# Antibody substitutions against a phage tail protein

The target is a phage tail protein: MTNYTTIAGDMWDGIAYKTLGDETYTDKIIKANPEFRRLFVFPAGIVLNIPDPEPRVAGGLPPWKRGQG

The starting antibody Fv, with its heavy chain (HC) and light chain (LC) each numbered sequentially: VH: EVQLVQSGAEVKKPGSSVKVSCKASGGSFSYSYISWVRQAPGQGLEWMGVILPKFGILDYAQKFQGRVTITADESTSTAYMELSSLRSEDTAVYYCARTLSDRSGKKGYYWGQGTLVTVSS VL: NFMLTQPHSVSESPGKTVTISCTRSSGNSEKFVVQWYQQRPGSAPTTVIYRNKPLSSGVPDRFSGSIDSSSNSASLTISGLKTEDEADYYCQSFDYSKLRWVFGGGTKLTVL

Backbone model:
């Protein structure tokens, strides 16, 4: 588990991309930070818990990413 | 390419409801923000609410709280806005707008073509 | 209350440069982050500036944005003005106190 401190204008999908390399981790990060689940544009200075990435498995991809890598 | 295609124009009576659809193509529907914005004739833009489809509704503008429902269907890549208890002042063009992240970290804000809803008795 | 103020109208001749201002109400400490939308008559809005930066595709280089957070001010600048730039322009920013997006009132640009 690591921490990420937001910058002004951060959004969940961009945070997932910055911290875990892929916007499809958005739901995992929101679930790790339930007190912020309704916030969609961040001020600077919010400290988020970033869960450890799981190893990639082909069957775990979202439907729209299947067949692309 | 990113496209947002909205359902066709509607004429409604006061007191009824309208449900506008917004079908997205290109990019990640489930992990992009879908906002709804309206524009009364001759007026400016007015934000109504935002959804993150994978997670559900994030917020509604206070003005519409209790009358608006924003939903998404991931299987069809379609967002919906339903406005109930319609009044003549709800006559407007309703837009959906989508924010995308791509793998380069770029983001965009893309608009649907708009849906005219006319409320008249 | 959080507000974004734009001039009602601006005008300028083809080939010249125009600047449209967007001023947020005082009392904000957050970095000022602004989107700009162009809306031609009868058409949907399109995005010309996203989070203080021009969109990377589909927007001519003559569109640029600037921010002065200390004066709560943003500007959209259009150089080499063309008749096709005649449109309404809206700024948008986020109100962190009420956690909502806010639009400016819009500016009608006339190209004489």
């Amino acid at each position: 588990m690591t921490n990420y401190t937001t910058i002004a204008g951060d959004m969940w999908d961009g945070i997932a991309y910055k911290t875990l390399g892929d916007e499809t981790y958005t739901d995992k990060i929101i679930k790790a930070n339930p007190e912020f689940r309704r916030l969609f544009v961040f001020p600077a200075g919010i400290v988020l818990n970033i869960p450890d990435p799981e190893p990639r498995v082909a069957g775990g991809l979202p439907p729209w990413k299947r067949g692309q890598g | 390419e990113v496209q947002l295609v909205q359902s066709g124009a509607e004429v409604k009576k006061p007191g009824s409801s309208v449900k506008v659809s917004c079908k997205a193509s290109g990019g990640s529907f489930s992990y992009s923000y879908i906002s709804w914005v309206r524009q009364a004739p001759g007026q400016g833009l007015e934000w109504m609410g935002v959804i993150l489809p994978k997670f559900g509704i994030l917020d509604y503008a206070q003005k519409f709280q209790g009358r608006v429902t924003i939903t998404a269907d991931e299987s069809t890549s379609t967002a919906y806005m339903e406005l109930s208890s319609l009044r003549s002042e709800d006559t407007a063009v309703y837009y959906c707008a989508r924010t995308l992240s791509d793998r380069s970290g770029k983001k965009g804000y893309y608009w649907g073509q708009g849906t005219l809803v006319t409320v008249s008795s | 209350n959080f507000m974004l103020t734009q001039p009602h109208s601006v005008s300028e001749s083809p080939g010249k440069t125009v600047t449209i201002s967007c001023t947020r109400s005082s009392g904000n400490s957050e970095k000022f982050v602004v989107q700009w939308y162009q809306q031609r008559p009868g058409s949907a809005p399109t995005t010309v500036i996203y989070r203080n930066k021009p969109l990377s595709s589909g927007v001519p280089d003559r569109f640029s944005g600037s921010i002065d957070s200390s004066s709560n001010s943003a500007s959209l600048t259009i150089s080499g003005l063309k008749t096709e730039d005649e449109a309404d322009y809206y700024c948008q920013s986020f109100d962190y106190s009420k956690l909502r997006w806010v639009f400016g009132g819009g500016t009608k640009l006339t190209v004489l």

All structures and outcomes here are computed predictions rather than measurements, and real binding may differ.

1. HC Lys54 to Arg, together with LC Trp101 to Met, is predicted to be neutral. In CDR-H2, Arg keeps the lysine's contact with target Asp27 and adds a salt bridge to it. In CDR-L3, Met still meets target Phe40 but gives up the tryptophan's contact with target Val41. A gain and a loss may be cancelling. The starting design remains the parent, the best design so far.

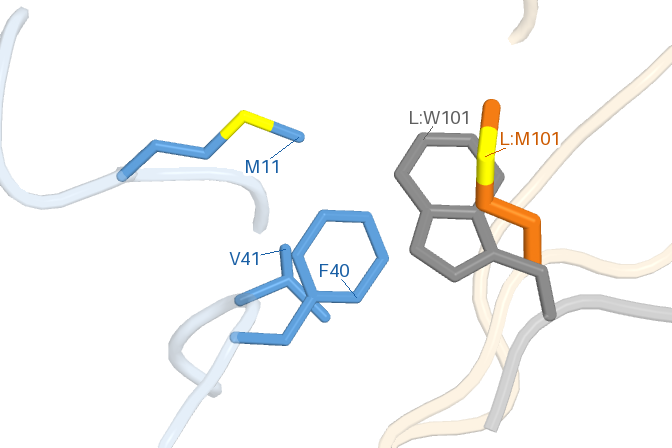
LC Trp101 to Met near target Met11, Phe40 and Val41, with the old side chain gray, the new one orange and target residues blue. These views use one predicted model apiece and draw its polar contacts as dashes; some don't hold up in repeat predictions, and the text doesn't count them.

2. HC Ser28 to Ala and HC Tyr33 to Lys give a large predicted loss. HC Ser28 only grazes target Glu23, whereas HC Tyr33 lies against target Met11, Trp12, Asp13 and Phe40 and hydrogen bonds to the Trp12 backbone. The variant cannot be placed reliably, but a charge in this largely hydrophobic patch is a plausible cause.

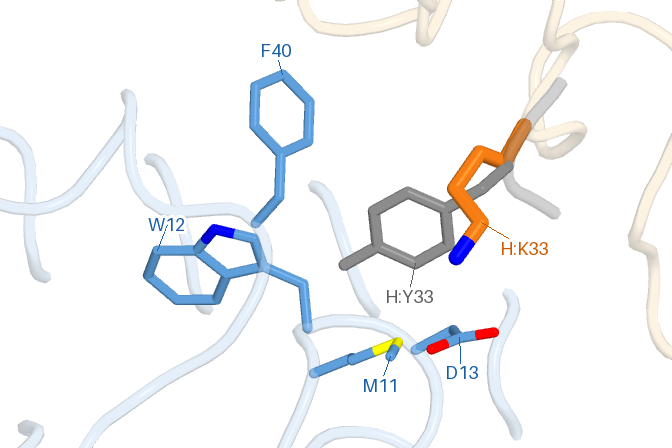
HC Tyr33 to Lys, with target Met11, Trp12, Asp13 and Phe40.

3. With HC Asp102 to Leu and LC Tyr96 to Ile, the design comes out behind in the prediction. HC Asp102 hardly reaches target Tyr17. LC Tyr96, however, rests on target Val41, Phe42 and Pro43 and hydrogen bonds to the target backbone at Gly9 and Phe42. Losing that ring is the likelier problem, though the new binding geometry is uncertain.

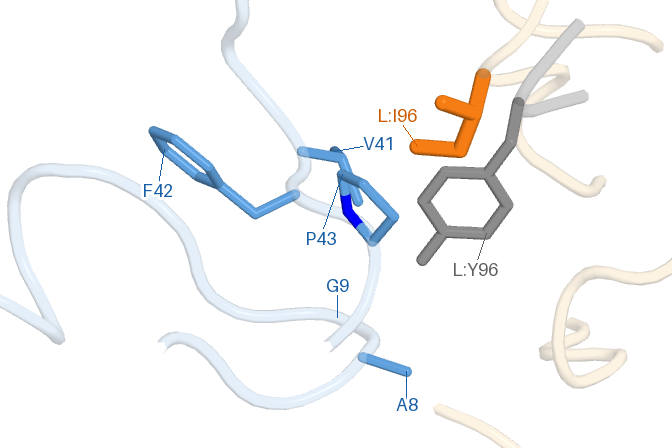
LC Tyr96 to Ile, with target Gly9, Val41, Phe42 and Pro43.

4. HC Ser101 to Tyr plus LC Tyr96 to Phe comes out level with the parent. The HC substitution trades a hydrogen bond to target Asp13 for packing against target Gly14 and Tyr17. LC Phe96 loses the backbone hydrogen bonds but still covers target Val41 through Pro43, suggesting that the ring matters more than its hydroxyl.

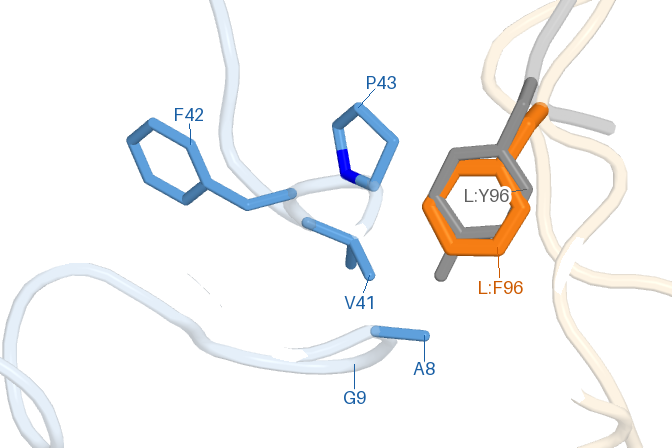
LC Tyr96 to Phe, with target Gly9, Val41, Phe42 and Pro43.

5. LC Leu99 to Gln is predicted to be beneficial. Leu at this CDR-L3 position simply leans on target Leu39. Gln keeps that contact and adds hydrogen bonds to the backbone of target Phe40 and Val41. Loops often leave backbone groups free to pair with an amide, which probably explains the gain. This variant becomes the parent.

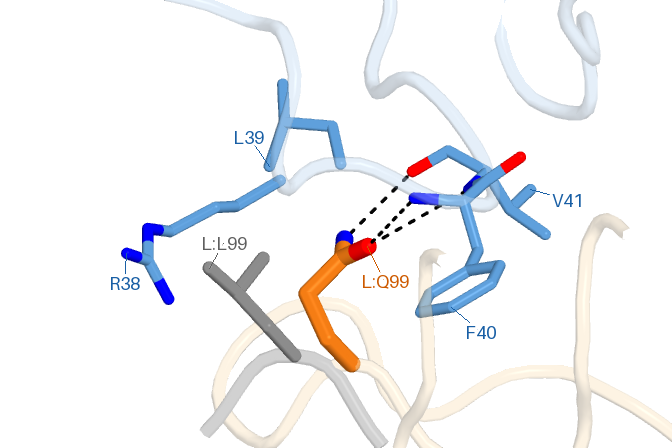
LC Leu99 to Gln beside target Leu39, Phe40 and Val41.

6. Pairing HC Lys54 to Arg with HC Leu58 to Thr brings a large predicted gain. In this parent the lysine has no stable partner, while Arg forms a salt bridge with target Asp27, and HC Tyr31 gains a hydrogen bond to the same carboxylate. HC position 58 only brushes target Phe40 either way. The bridge is an appealing explanation, but it also forms in the neutral pair of round 1, so neither substitution can take sole credit. Both are carried forward.

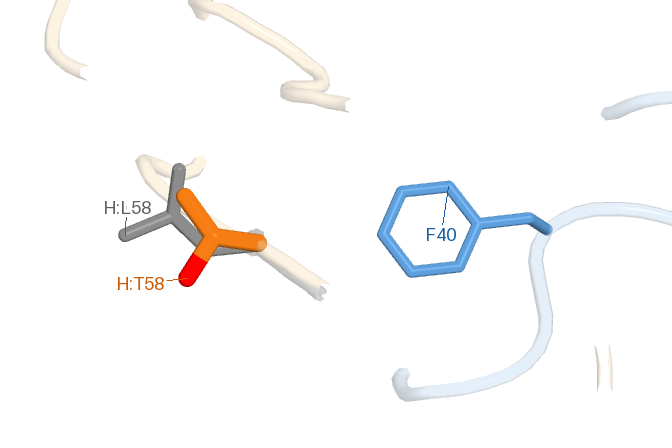
HC Leu58 to Thr beside target Phe40.

7. HC Ser32 to Gly with HC Phe55 to Tyr is predicted to be deleterious. HC position 32 stays at the fringe of target Asp13. HC Phe55 packs against target Thr26, Asp27 and Ile30, while Tyr packs only against Ile30 and hydrogen bonds to Asp27. The new bond may not repay the lost packing, or Gly may loosen CDR-H1.

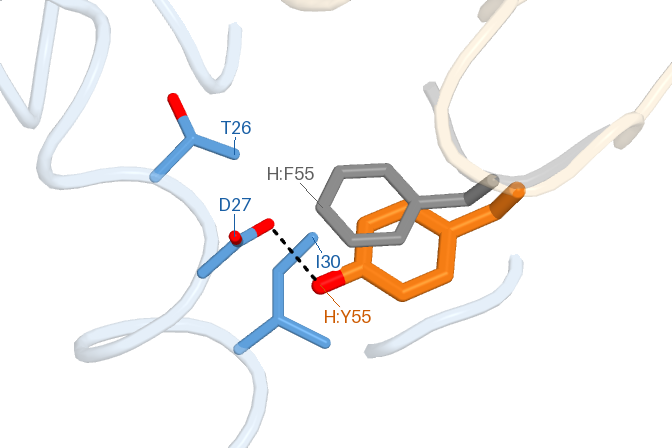
HC Phe55 to Tyr, with target Thr26, Asp27 and Ile30.

8. HC Ser101 to Leu is neutral in the prediction. This CDR-H3 residue exchanges a backbone hydrogen bond with target Asp13 for packing against target Asp13 and Tyr17, and HC Lys107 gains a salt bridge to that aspartate. Losses elsewhere, including the contact between HC Thr99 and target Met11, may offset these gains. The parent keeps Ser.

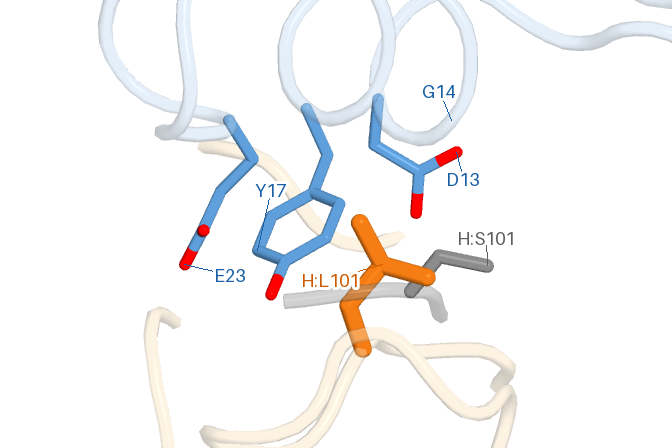
HC Ser101 to Leu, with target Asp13, Gly14, Tyr17 and Glu23.

9. HC Tyr31 to His and LC Tyr96 to Pro put the design far behind in the prediction. HC Tyr31 spans target Glu23, Thr24, Thr26 and Asp27, and LC Tyr96 covers target Val41 through Pro43. No dependable model of the new complex emerges. Shrinking both side chains probably weakens separate patches at once, and proline may also distort CDR-L3.

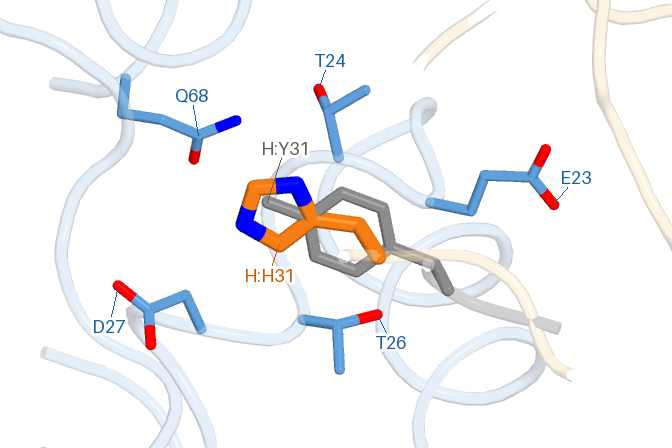
HC Tyr31 to His, with target Glu23, Thr24, Thr26 and Asp27.

10. HC Tyr33 to Ile and HC Asp102 to Ile are predicted to be neutral together. HC Ile33 loses the tyrosine's backbone hydrogen bonds but retains contact with target Met11 and Phe40. HC Ile102 removes a negative charge near target Glu23 and packs against target Asp13, Tyr17 and Glu23. A hydrophobic residue may suffice at HC position 33, or the second substitution may be compensating. Neither is kept.

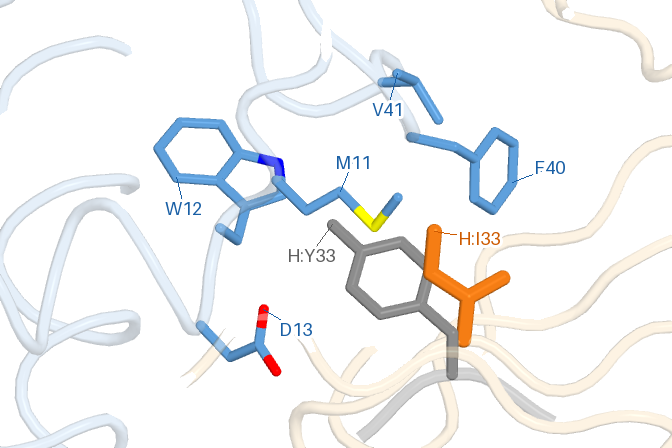
HC Tyr33 to Ile, with target Met11, Trp12, Asp13 and Phe40.

11. On its own, HC Tyr31 to Ile causes a large predicted loss. Ile still touches target Glu23 and Thr26, but it loses target Thr24 and Asp27, including the hydrogen bond to the aspartate. A short, branched side chain apparently cannot cover this helical surface as the long, flat tyrosine does.

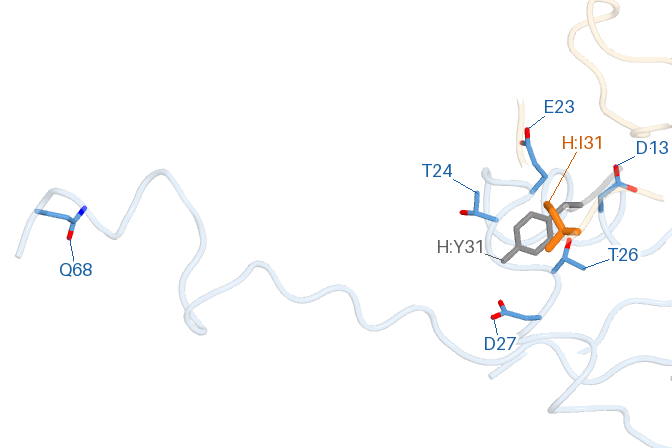
HC Tyr31 to Ile, with target Glu23, Thr24, Thr26 and Asp27.

12. HC Tyr31 to Gln with HC Leu52 to Met is predicted to be strongly deleterious. Gln preserves the hydrogen bond to target Asp27, but its packing narrows to target Thr24 and Thr26. Met reaches target Trp12 and Ile30, where Leu made only glancing contacts. Although its own effect is not isolated, the result suggests that a hydrogen bond cannot replace the ring at HC position 31.

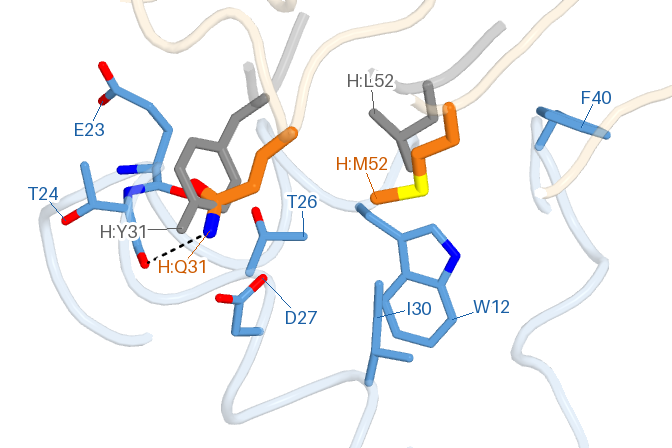
HC Tyr31 to Gln and HC Leu52 to Met, with target Trp12, Thr24, Thr26, Asp27 and Ile30.

13. LC Lys31 to Glu leaves the prediction essentially unchanged. The CDR-L1 side chain settles against target Ala8, which Lys only skims. Nearby, LC Arg51 gains a salt bridge to target Asp10 but also approaches the like-charged target Lys18, and LC Glu30 loses its contacts with target Pro43 and Ala44. These shifts seem to balance, and the parent stands.

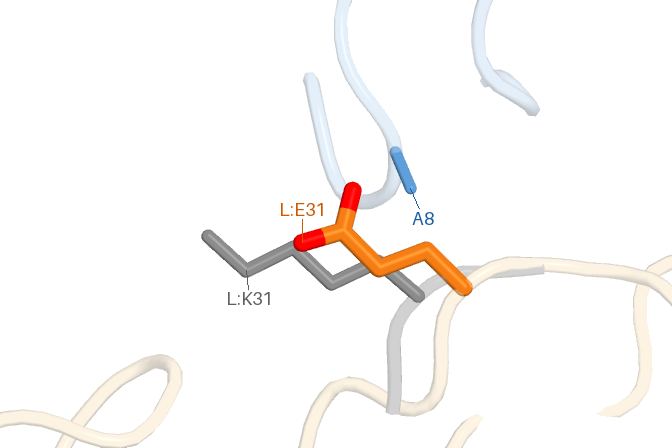
LC Lys31 to Glu beside target Ala8.

14. HC Ile57 to Phe plus HC Leu100 to Tyr yields a predicted loss. Ile sits against target Arg38 and Phe40, whereas Phe meets target Arg37 instead. HC Tyr100 finds no lasting contact in place of the leucine's faint one with target Asp13. The larger rings may fit poorly, as HC Thr99 also loses target Met11 and LC Arg51 stops packing against target Gly9.

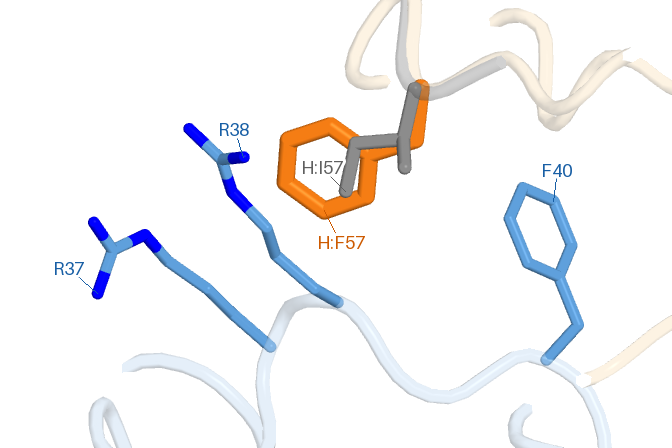
HC Ile57 to Phe, with target Arg37, Arg38 and Phe40.

15. HC Ser101 to Leu, now with LC Val33 to Leu, comes out ahead in the prediction. As in round 8, HC Leu101 lies against target Asp13 and Tyr17, and HC Lys107 bridges to the aspartate. That substitution alone is neutral, so LC Leu33 appears to make the difference, by itself or in combination. Its marginal contacts with target Ala8 and Gly9 do not explain why. Both substitutions enter the parent.

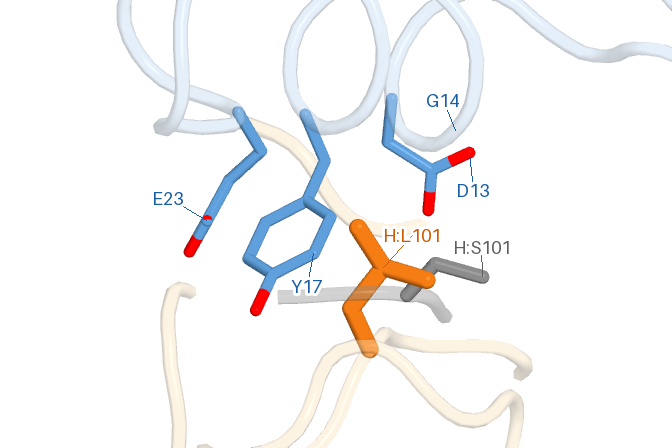
HC Ser101 to Leu, with target Asp13, Gly14, Tyr17 and Glu23.

16. HC Phe55 to Met and HC Ile57 to Asn produce no clear predicted change. Met covers target Asp27 and Ile30 as Phe does, so a ring seems optional here. Asn stays against target Phe40 and adds a hydrogen bond to the backbone of target Arg37, while HC Tyr31 loses its bond to target Asp27. The parent is retained.

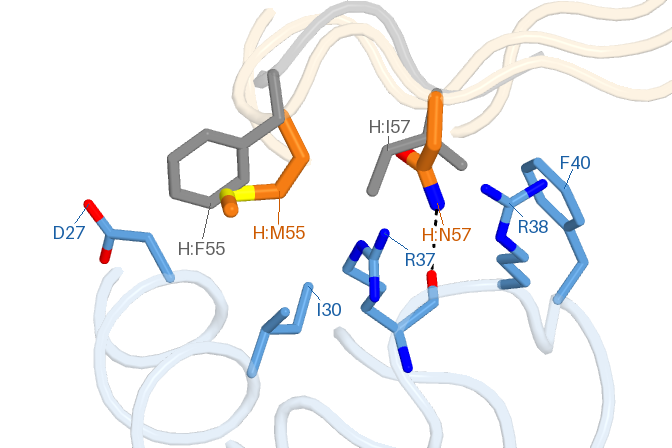
HC Phe55 to Met and HC Ile57 to Asn, with target Asp27, Ile30, Arg37 and Phe40.

17. Combining HC Tyr31 to Asn with LC Phe94 to Tyr gives a large predicted loss. Asn holds on to target Thr24 and Thr26 but loses Glu23 and Asp27. LC position 94 contacts target Val41 with either ring, yet LC Gln99 loses its packing and hydrogen bonds along target Leu39 through Val41. The result fits the other HC Tyr31 replacements, though both chains may contribute.

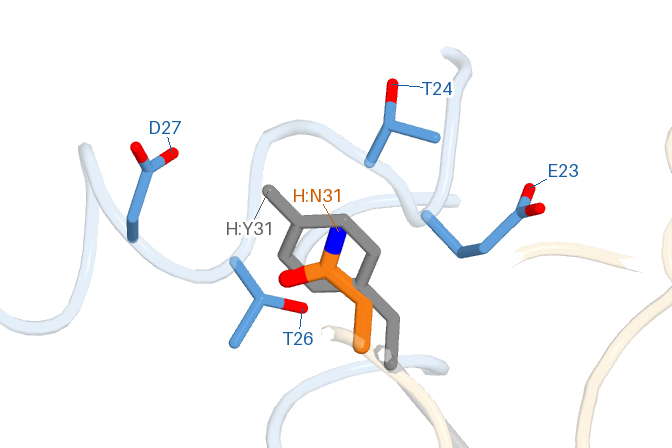
HC Tyr31 to Asn, with target Glu23, Thr24, Thr26 and Asp27.

18. LC Lys31 to Glu, made on the current parent, is again predicted to be neutral and is not kept. Both side chains scarcely reach target Ala8, and the only added contact is between HC Leu101 and target Gly14. Charge seems to matter little at this edge of the interface.

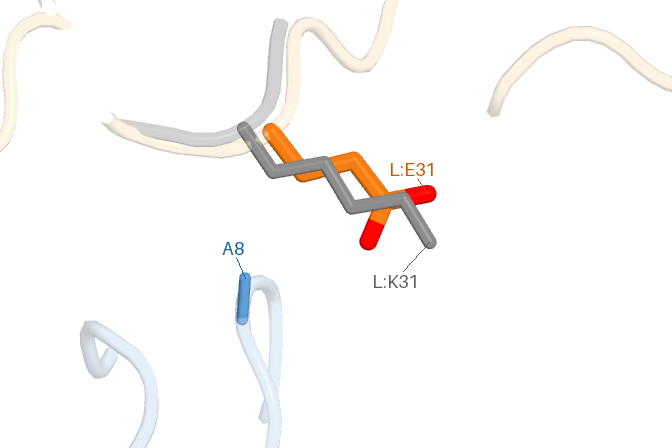
LC Lys31 to Glu beside target Ala8.

The best design overall is the variant from round 15, which comes out far ahead of the start and has a confidently predicted interface. It carries HC Lys54 to Arg, HC Leu58 to Thr, HC Ser101 to Leu, LC Val33 to Leu and LC Leu99 to Gln.

Its sequence is: VH: EVQLVQSGAEVKKPGSSVKVSCKASGGSFSYSYISWVRQAPGQGLEWMGVILPRFGITDYAQKFQGRVTITADESTSTAYMELSSLRSEDTAVYYCARTLLDRSGKKGYYWGQGTLVTVSS VL: NFMLTQPHSVSESPGKTVTISCTRSSGNSEKFLVQWYQQRPGSAPTTVIYRNKPLSSGVPDRFSGSIDSSSNSASLTISGLKTEDEADYYCQSFDYSKQRWVFGGGTKLTVL

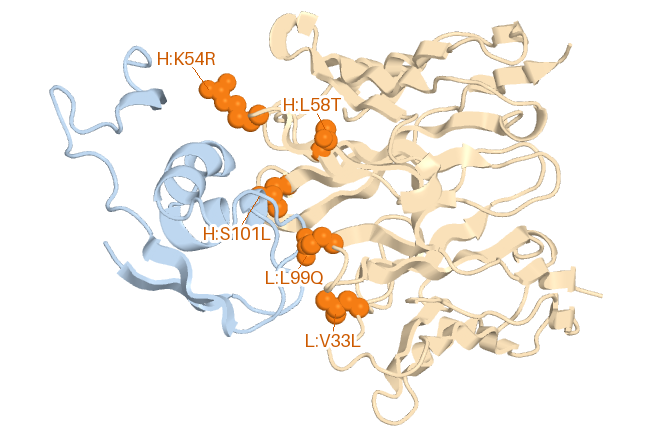
The whole final complex, with the target pale blue, the binder pale orange and the side chains that differ from the start as orange spheres.

On the target's helical stretch from Glu23 to Ile30, the predictions favor broad packing together with polar partners for Asp27. Tyr at HC position 31 is the clearest preference, since every variant that replaces it falls far behind. The best design supports it with a salt bridge from HC Arg54 and a nonpolar side chain at HC position 55.

Along the target loop from Leu39 to Pro43, the predictions favor hydrophobic cover and hydrogen bonds to the backbone. That means an aromatic ring at LC position 96 and Gln at LC position 99, with LC Phe94 and LC Trp101 packing alongside. HC position 33 appears to suit Tyr, or possibly Ile, against target Met11 and Phe40. Near target Asp13, which pairs with HC Lys107, Leu at HC position 101 comes out ahead only when accompanied by LC Leu33.

Above all, the predictions argue against shrinking HC Tyr31. Less certainly, because the evidence comes from paired substitutions, they disfavor Lys at HC position 33, Ile or Pro at LC position 96, Tyr at HC position 55, and bulky rings at HC positions 57 and 100. An extra hydrogen bond seems most useful where the existing packing survives.